# Mutational analysis of a minibinder against a cupin barrel protein

The target was the Cupin 2 conserved barrel domain-containing protein of Kushneria phyllosphaerae.

Target sequence: MTPKEKVACQRHVSRETSLMLKRWHHVPASSMNGTGRFGTKGHYGGSHNKTRVRLMHVTRLYSGEDGESHFEDLQIEVGGDAEIGKLSVRIPTTGLVFRETAADYNYGWHNAPQRQYILMLDGSVDITVGSGETRRLNTGDILLCEDTTGRGHVSRAVEGKPRRSVFVTLE

Starting binder sequence: EYLTKEEYSRLGSKKFGKMTREELREYFSEQLDNSENQSEEIQEIKKELKEPDSDSKEFVDILEYVVLLMMD

Predicted starting complex, target first:
Amino acid sequence: MTPKEKVACQRHVSRETSLMLKRWHHVPASSMNGTGRFGTKGHYGGSHNKTRVRLMHVTRLYSGEDGESHFEDLQIEVGGDAEIGKLSVRIPTTGLVFRETAADYNYGWHNAPQRQYILMLDGSVDITVGSGETRRLNTGDILLCEDTTGRGHVSRAVEGKPRRSVFVTLE
Amino acid sequence: EYLTKEEYSRLGSKKFGKMTREELREYFSEQLDNSENQSEEIQEIKKELKEPDSDSKEFVDILEYVVLLMMD
């Protein structure tokens, strides 16, 4: 299949995804800019027993001044007084994309085309950065992909299996 | 010359609407070079991006495919 034929095929899939989103969502998308802010405030002073702050792990990829991607472990603060659940600060987003990535995806080195969260719904991925460090994201793991410059990373299927994820794009 | 809103919306980021076609060509060609992917598919895409008089629809279709490659 020539590149033009592959582009046409992918365009068809993208259009079907867009139509599916239109069937499910009639509310206009927010125009708010994504900030990438994480809940890091609020529990250093006073009594934590009163607010019961919890943490949710996110793996972050970012571009270093050395032109290489690096991993960082972030903890998203979820808190509040509600008995039925706890919330993070609201994170503005620009869009949401559902994706299945084929087991044979092997593009090579790339930086992220935009800041985005990747929520692993099924399967796993191994992400390698320039130092050779590799991290596995399994079902249920969350990646904040912010390495928008530099050499970037390489993604590889785990055990030759496809994966499903949701990409939540940010400004 | 810049992409229309319809065109850059297909690419998923407003930043691409702030780049001229020549800037986009350079940006995506650099991304393809950075990949270190030596396949015939990628080499053909690089060749297609260098065509200055390519159909605007075809140009954006190619960019959309490269974005898909880079998302994961």
């Amino acid at each position: 299949m020539t590149p033009k034929e592959k582009v046409a095929c992918q365009r068809h899939v993208s259009r079907e995804t867009s139509l599916m989103l239109k069937r499910w969502h009639h509310v206009p998308a927010s125009s708010m800019n994504g900030t990438g802010r994480f809940g890091t405030k609020g529990h250093y002073g006073g009594s934590h027993n009163k607010t019961r702050v919890r943490l949710m792990h996110v793996t972050r990829l970012y571009s270093g001044e050395d032109g290489e991607s690096h991993f960082e472990d972030l903890q998203i603060e979820v808190g509040g007084d509600a008995e039925i659940g706890k919330l993070s600060v609201r994170i503005p987003t620009t869009g949401l994309v559902f994706r299945e990535t084929a087991a044979d995806y092997n593009y090579g080195w790339h930086n992220a085309p935009q800041r985005q969260y990747i929520l692993m719904l099924d399967g796993s991925v191994d992400i390698t950065v320039g130092s050779g460090e590799t991290r596995r994201l399994n079902t249920g793991d969350i990646l904040l992909c912010e390495d928008t410059t530099g050499r970037g990373h390489v993604s590889r299927a785990v055990e030759g299996k496809p994966r499903r994820s949701v990409f939540v794009t940010l400004e | 010359e810049y992409l229309t809103k319809e065109e850059y919306s297909r690419l998923g980021s407003k930043k691409f609407g702030k780049m001229t076609r020549e800037e986009l060509r350079e940006y995506f060609s650099e991304q393809l070079d950075n990949s270190e992917n030596q396949s015939e598919e990628i080499q053909e895409i690089k060749k297609e991006l260098k065509e200055p008089d390519s159909d605007s629809k075809e140009f954006v279709d190619i960019l959309e495919y490269v974005v898909l490659l880079m998302m994961d």

All structures and binding effects described here were computed rather than measured.

## The C-terminal helix and the central loop

The first trial put tyrosine in place of Leu68, in helix 5 of the binder, and the predicted effect on binding was a gain. Leucine had packed against the target's Gln10 and Arg99. Tyrosine gave up that packing but kept the backbone hydrogen bond to Arg99. Nearby, the binder's Met71 gained contact with target Pro113, and its Asp72 with target Phe167. The benefit may therefore have come from better seating of the C-terminus. The mutation entered the parent sequence, the best design so far, on which each new trial was built.

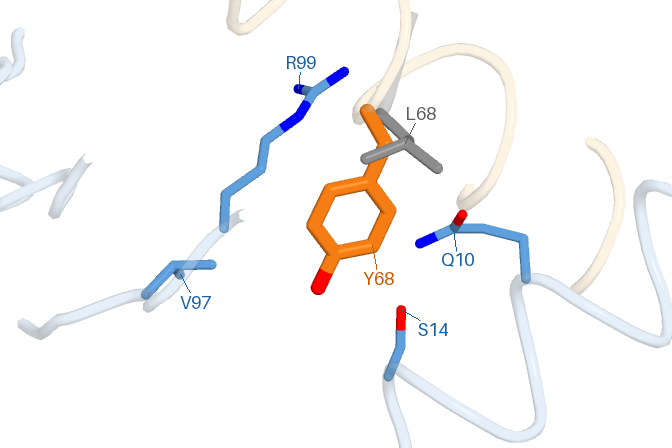
Tyrosine (orange) in place of binder Leu68 (gray), with target residues Gln10, Ser14, Val97 and Arg99 in blue. These views use one predicted model apiece and draw its polar contacts as dashes; only those that persist from model to model count as bonds in the text.

The second trial combined glutamine in place of Glu7, in helix 1, with proline in place of Ser35, in the central loop after helix 3. As a result, predicted affinity was lost, and neither mutation was kept. Position 7 had no steady target contact with either side chain. Ser35 had packed on the target's Tyr107 and shared a backbone hydrogen bond with Trp109, whereas proline did neither. The pose shifted, and the binder's Asn37 lost its hydrogen bond to the Tyr107 backbone. Proline restricts the backbone and lacks an amide hydrogen, so it plausibly disturbed the loop's fit, although the pairing left its share uncertain.

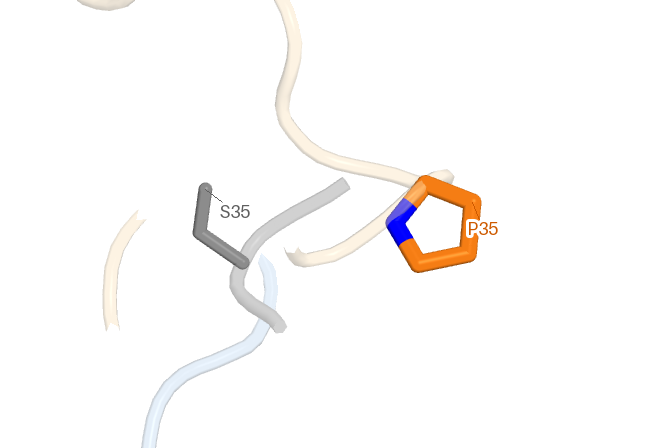
Proline in place of binder Ser35, with the old binder laid onto the new pose and no target residue near enough to be drawn.

Proline in place of Glu36, in the same loop, was tried with glutamate in place of Asp61, in helix 5. The pair appeared to hurt predicted binding severely and was discarded. In the parent sequence, Glu36 had packed on the target's Trp109, while Asp61 had no steady partner. The variant could not be placed on the target with confidence, so its contacts were unknown. Distortion of the loop by proline was a reasonable but unproven explanation.

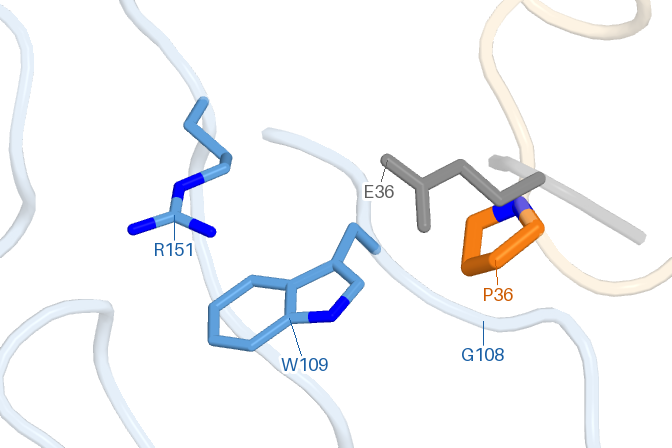
Proline in place of binder Glu36, with target Gly108, Trp109 and Arg151.

## Helices 4 and 5

Aspartate in place of Glu44, in helix 4, made predicted binding essentially no different. Neither residue held a steady contact with the target, and shortening the side chain while preserving its charge presumably altered little that mattered. The parent sequence kept its glutamate.

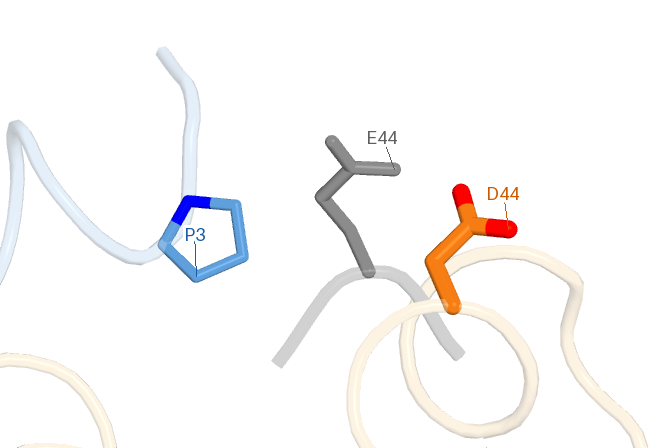
Aspartate in place of binder Glu44, with target Pro3.

Valine in place of Leu69, in helix 5, was strongly detrimental to modelled binding and was rejected. Like leucine, valine packed on the target's Tyr107 and made a backbone hydrogen bond to Tyr105. The pose moved, however. The binder's Asn34 and Ser35 lost hydrogen bonds to the backbones of target Arg151 and Trp109, respectively, and its Met70 stopped packing on His110. A new salt bridge between binder Glu41 and target Arg23 evidently did not compensate. Valine is shorter than leucine and branches at the β-carbon, which suits helices less well, so it may have kept the local contacts only by displacing the rest of the binder.

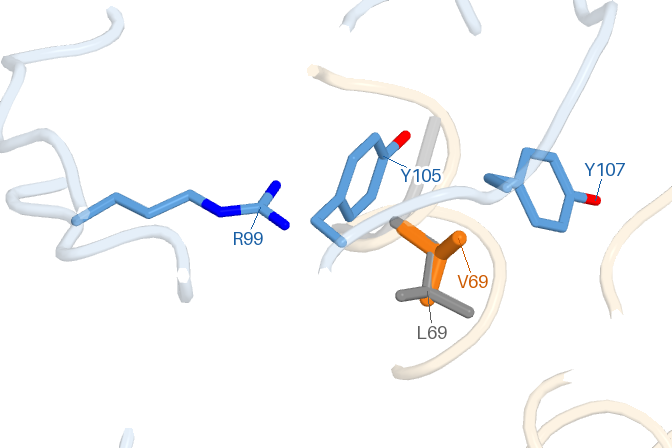
Valine in place of binder Leu69, with the old binder laid onto the new pose beside target Arg99, Tyr105 and Tyr107.

The sixth trial examined leucine in place of Lys57 together with isoleucine in place of Met71, both in helix 5. The prediction was a large reduction in binding, and both were dropped. Lys57 had made no steady target contact. Met71 had rested against the target's Val97, Pro113 and Phe167, with a backbone hydrogen bond to Gln116. No reliable pose emerged for the variant. A flexible, unbranched methionine may fit this hydrophobic site where isoleucine cannot, but the two mutations were never separated.

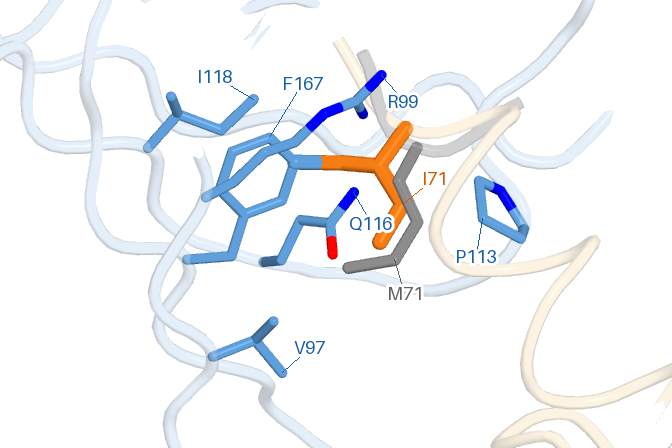
Isoleucine in place of binder Met71, with target Val97, Arg99, Pro113, Gln116, Ile118 and Phe167.

## Helix 3, the central loop and helix 4

For methionine in place of Gln31, in helix 3, combined with isoleucine in place of Ser35, the computed verdict was a gain in binding. Gln31 had only grazed the target's Tyr107 and Asn111, and methionine lightly touched Pro113 instead. Isoleucine preserved the packing on Tyr107 but lost serine's backbone hydrogen bond with Trp109. In the shifted pose, the binder's Gly12 formed a hydrogen bond with target Thr94, and its Ser13 and Lys14 with Glu171, while some other contacts lapsed.

Nonpolar side chains plausibly suited the tyrosine and proline rings, though neither mutation could be credited alone. Comparison with the earlier proline variant suggested that contact with Tyr107 mattered more at position 35 than the bond to Trp109, which both variants lost. Both mutations were carried forward.

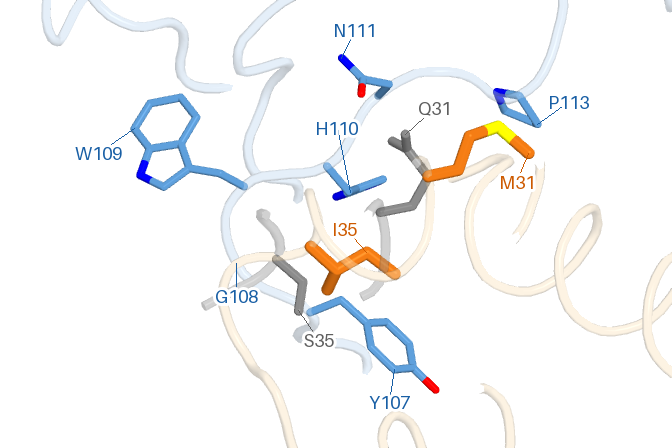
Isoleucine in place of binder Ser35 and methionine in place of Gln31, with target Tyr107, Gly108, Trp109, His110, Asn111 and Pro113.

With alanine in place of Glu48, in helix 4, predicted affinity increased. Glutamate had been in only marginal contact with the target's Pro3 and Lys4, and alanine had no steady partner, so local contacts did not explain the result. The pose shifted again. The binder's Leu11 and Ser13 gained backbone hydrogen bonds to target Gln114, and Ser13 also packed against it. In exchange, binder Gly12 released Gln114, Ser13 released Glu171 and Met71 left Val97. Alanine favors helices and may have acted indirectly through this rearrangement. It joined the parent sequence.

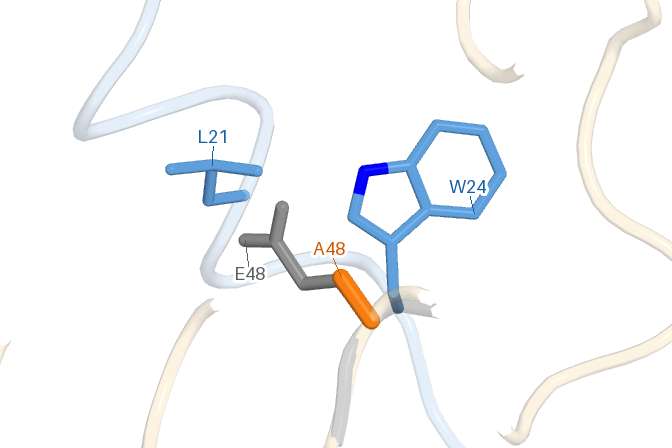
Alanine in place of binder Glu48, with the old binder laid onto the new pose beside target Leu21 and Trp24.

Histidine in place of Asn34, in helix 3, appeared to weaken modelled binding greatly and was not retained. Asparagine had formed hydrogen bonds with the target's Asn111 and the backbone of Gly150. Histidine made only glancing contact with Trp109 and Asn111. The binder also moved, and its Leu11 and Ser13 lost their newly acquired hold on target Gln114. The bulkier imidazole ring probably could not reproduce the hydrogen-bonding geometry of the small amide.

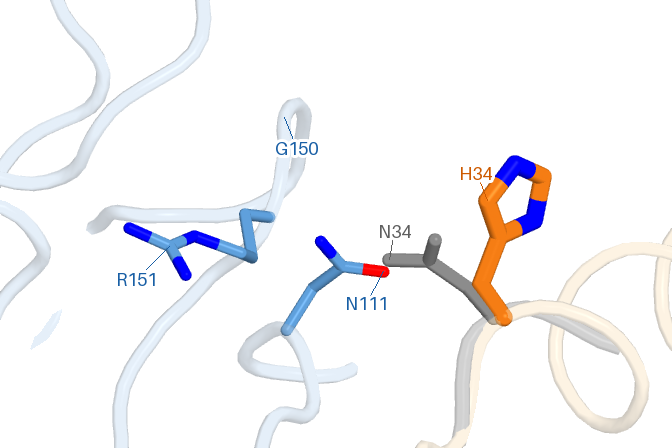
Histidine in place of binder Asn34, with target Asn111, Gly150 and Arg151.

Lysine in place of Glu30, also in helix 3, left predicted binding about the same. The pose shifted, but neither side chain engaged the target steadily, which probably explained why a full charge reversal was tolerated. The parent sequence was unchanged.

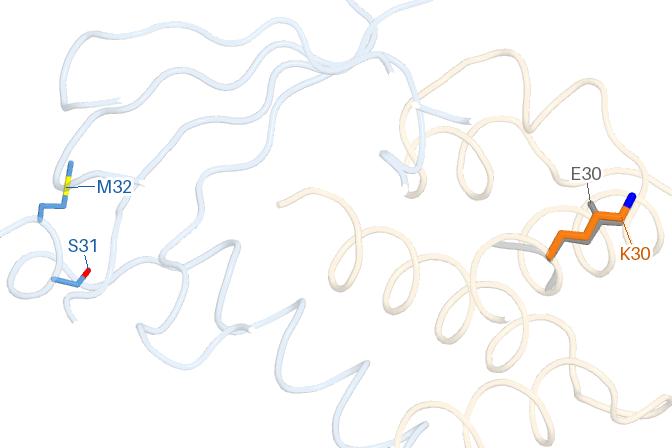
Lysine in place of binder Glu30, with target Ser31 and Met32.

## The N-terminal helices and the contacts around Tyr107 and Asn111

As far as predicted binding was concerned, glutamate in place of Lys18, in helix 2, was detrimental. Neither residue had a steady target contact, but the pose changed. The binder's Ser13 stopped packing on target Gln114, while its Tyr27 and Met70 lost hydrogen bonds to Pro113 and His110, respectively. Position 18 lay near the target's Glu171, so repulsion between like charges was a possible cause. Lysine was retained.

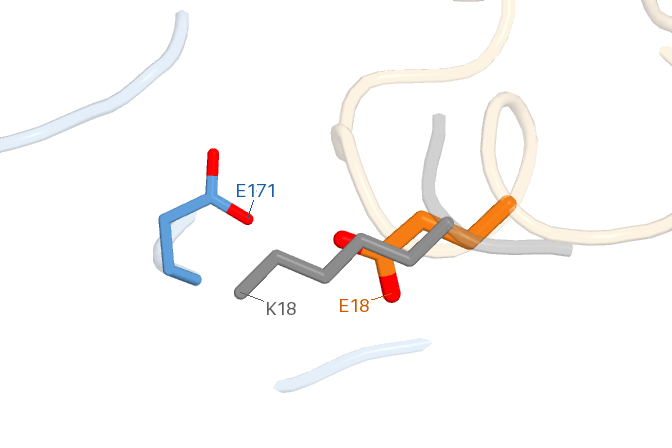
Glutamate in place of binder Lys18, with target Glu171.

The next trial paired isoleucine in place of Leu11, in helix 1, with valine in place of Ser54, in the loop before helix 5. The prediction was reduced binding, and the pair was set aside. Leu11 had made a backbone hydrogen bond to the target's Gln114, which isoleucine merely brushed. Valine came into faint contact with target Arg11, where serine had had no steady partner. Hydrogen bonds from binder Tyr27 to target Pro113 and from binder Asn37 to target Asn106 also disappeared. β-branching at position 11 may have misaligned the backbone, but an effect of the valine could not be excluded.

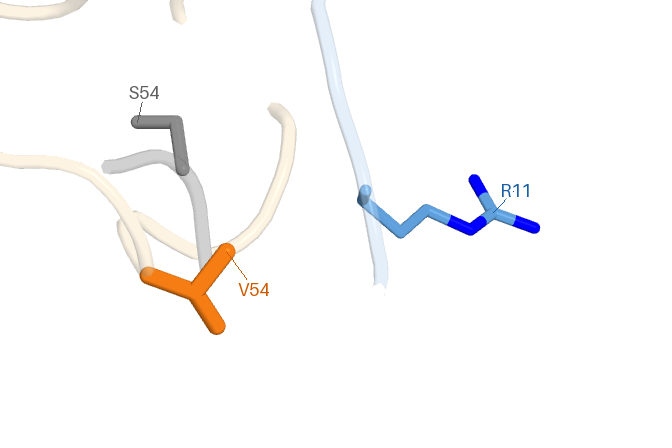
Valine in place of binder Ser54, with the old binder laid onto the new pose beside target Arg11.

Leucine in place of Ile42, in helix 4, was computed to cause a large loss of binding and was rejected. Isoleucine had packed against the target's Tyr107, whereas leucine scarcely reached it. As the pose shifted, binder Lys14 left target Glu171, and binder Asn37 lost its hydrogen bond to target Asn106. Because the two side chains are isomers, the result suggested that this site depended on shape as well as hydrophobicity.

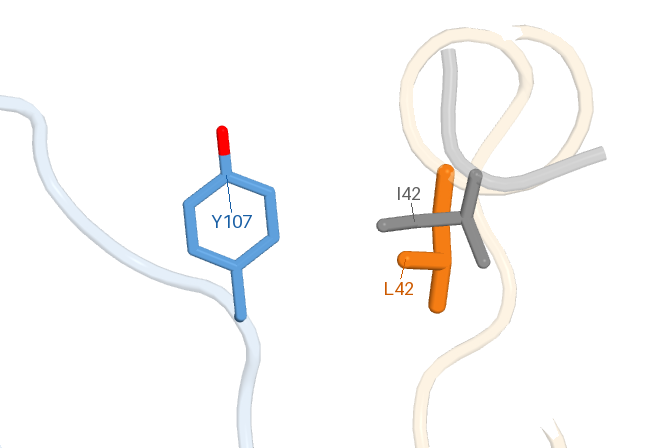
Leucine in place of binder Ile42, with target Tyr107.

With glutamine in place of Glu7, now tested alone, predicted affinity was neither clearly gained nor lost, and the mutation was not adopted. The pose shifted, but the position still made no steady contact with the target. This pointed to proline as the likelier cause of the loss in the second trial, although the parent sequence had changed in the meantime.

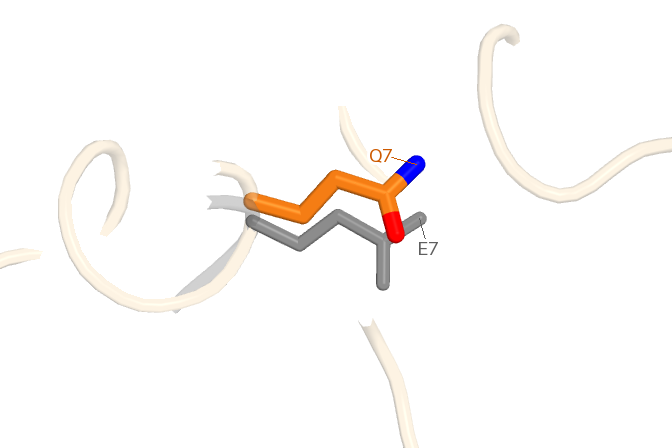
Glutamine in place of binder Glu7, with no target residue near enough to be drawn.

Histidine in place of Asn34, accompanied by glutamate in place of Ala48, appeared to impair predicted binding severely, and neither was kept. Histidine again traded the hydrogen bonds to the target's Asn111 and Gly150 for slight contacts, and binder Leu11 and Ser13 again lost their hold on target Gln114. Position 48 had no steady partner with either residue. Since histidine alone had produced a similarly large loss, it was probably sufficient to explain this one.

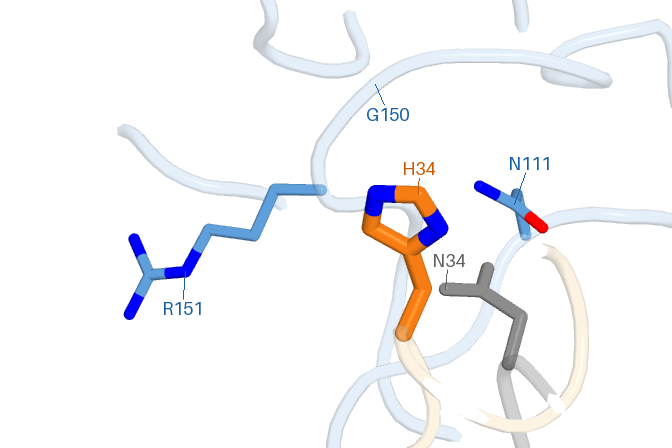
Histidine in place of binder Asn34 in the double mutant, with target Asn111, Gly150 and Arg151.

## The resulting interface

The best design carried methionine in place of Gln31, isoleucine in place of Ser35, alanine in place of Glu48 and tyrosine in place of Leu68. It was predicted to bind far better than the starting design, with a confidently modelled interface.

Final binder sequence: EYLTKEEYSRLGSKKFGKMTREELREYFSEMLDNIENQSEEIQEIKKALKEPDSDSKEFVDILEYVVYLMMD

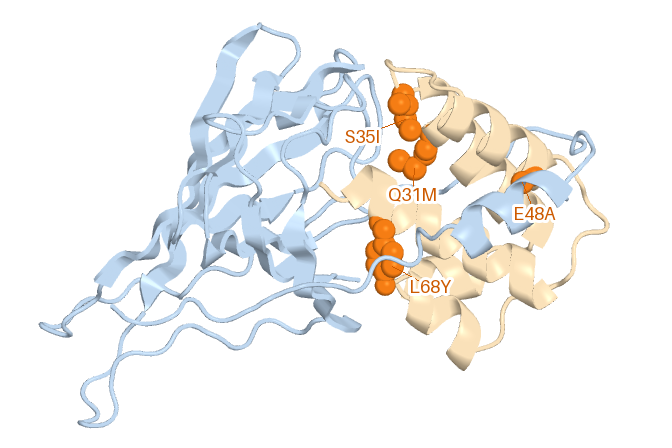
The whole final complex, with the target in pale blue, the binder in pale orange and the side chains that differ from the start as orange spheres.

The predictions favored a binder that surrounded the target's Tyr107 with closely fitted nonpolar side chains: isoleucine at positions 35 and 42 and leucine at 69. They also favored methionine at 31 and 71, both against target Pro113, although these positions and position 35 were changed only in paired mutations. Tyrosine was preferred at 68, where it finally packed on target Val97, and alanine at 48, away from direct contact.

Polar contacts completed the modelled interface. Position 34 was best served by a small amide bonding to the target's Asn111 and Gly150. The binder's Glu36 and Asn37 paired with the target backbone at Trp109 and Tyr107, and its Leu11 and Ser13 held Gln114 through their own backbones. The binder's terminal Asp72, never varied, formed a salt bridge with target Arg163.

The predictions argued against histidine at 34, a negative charge at 18, and even the conservative exchanges to leucine at 42 or valine at 69. Less certainly, they disfavored proline in the central loop and isoleucine at 11 or 71. Positions 7, 30 and 44 tolerated the substitutions tried but offered no predicted gain.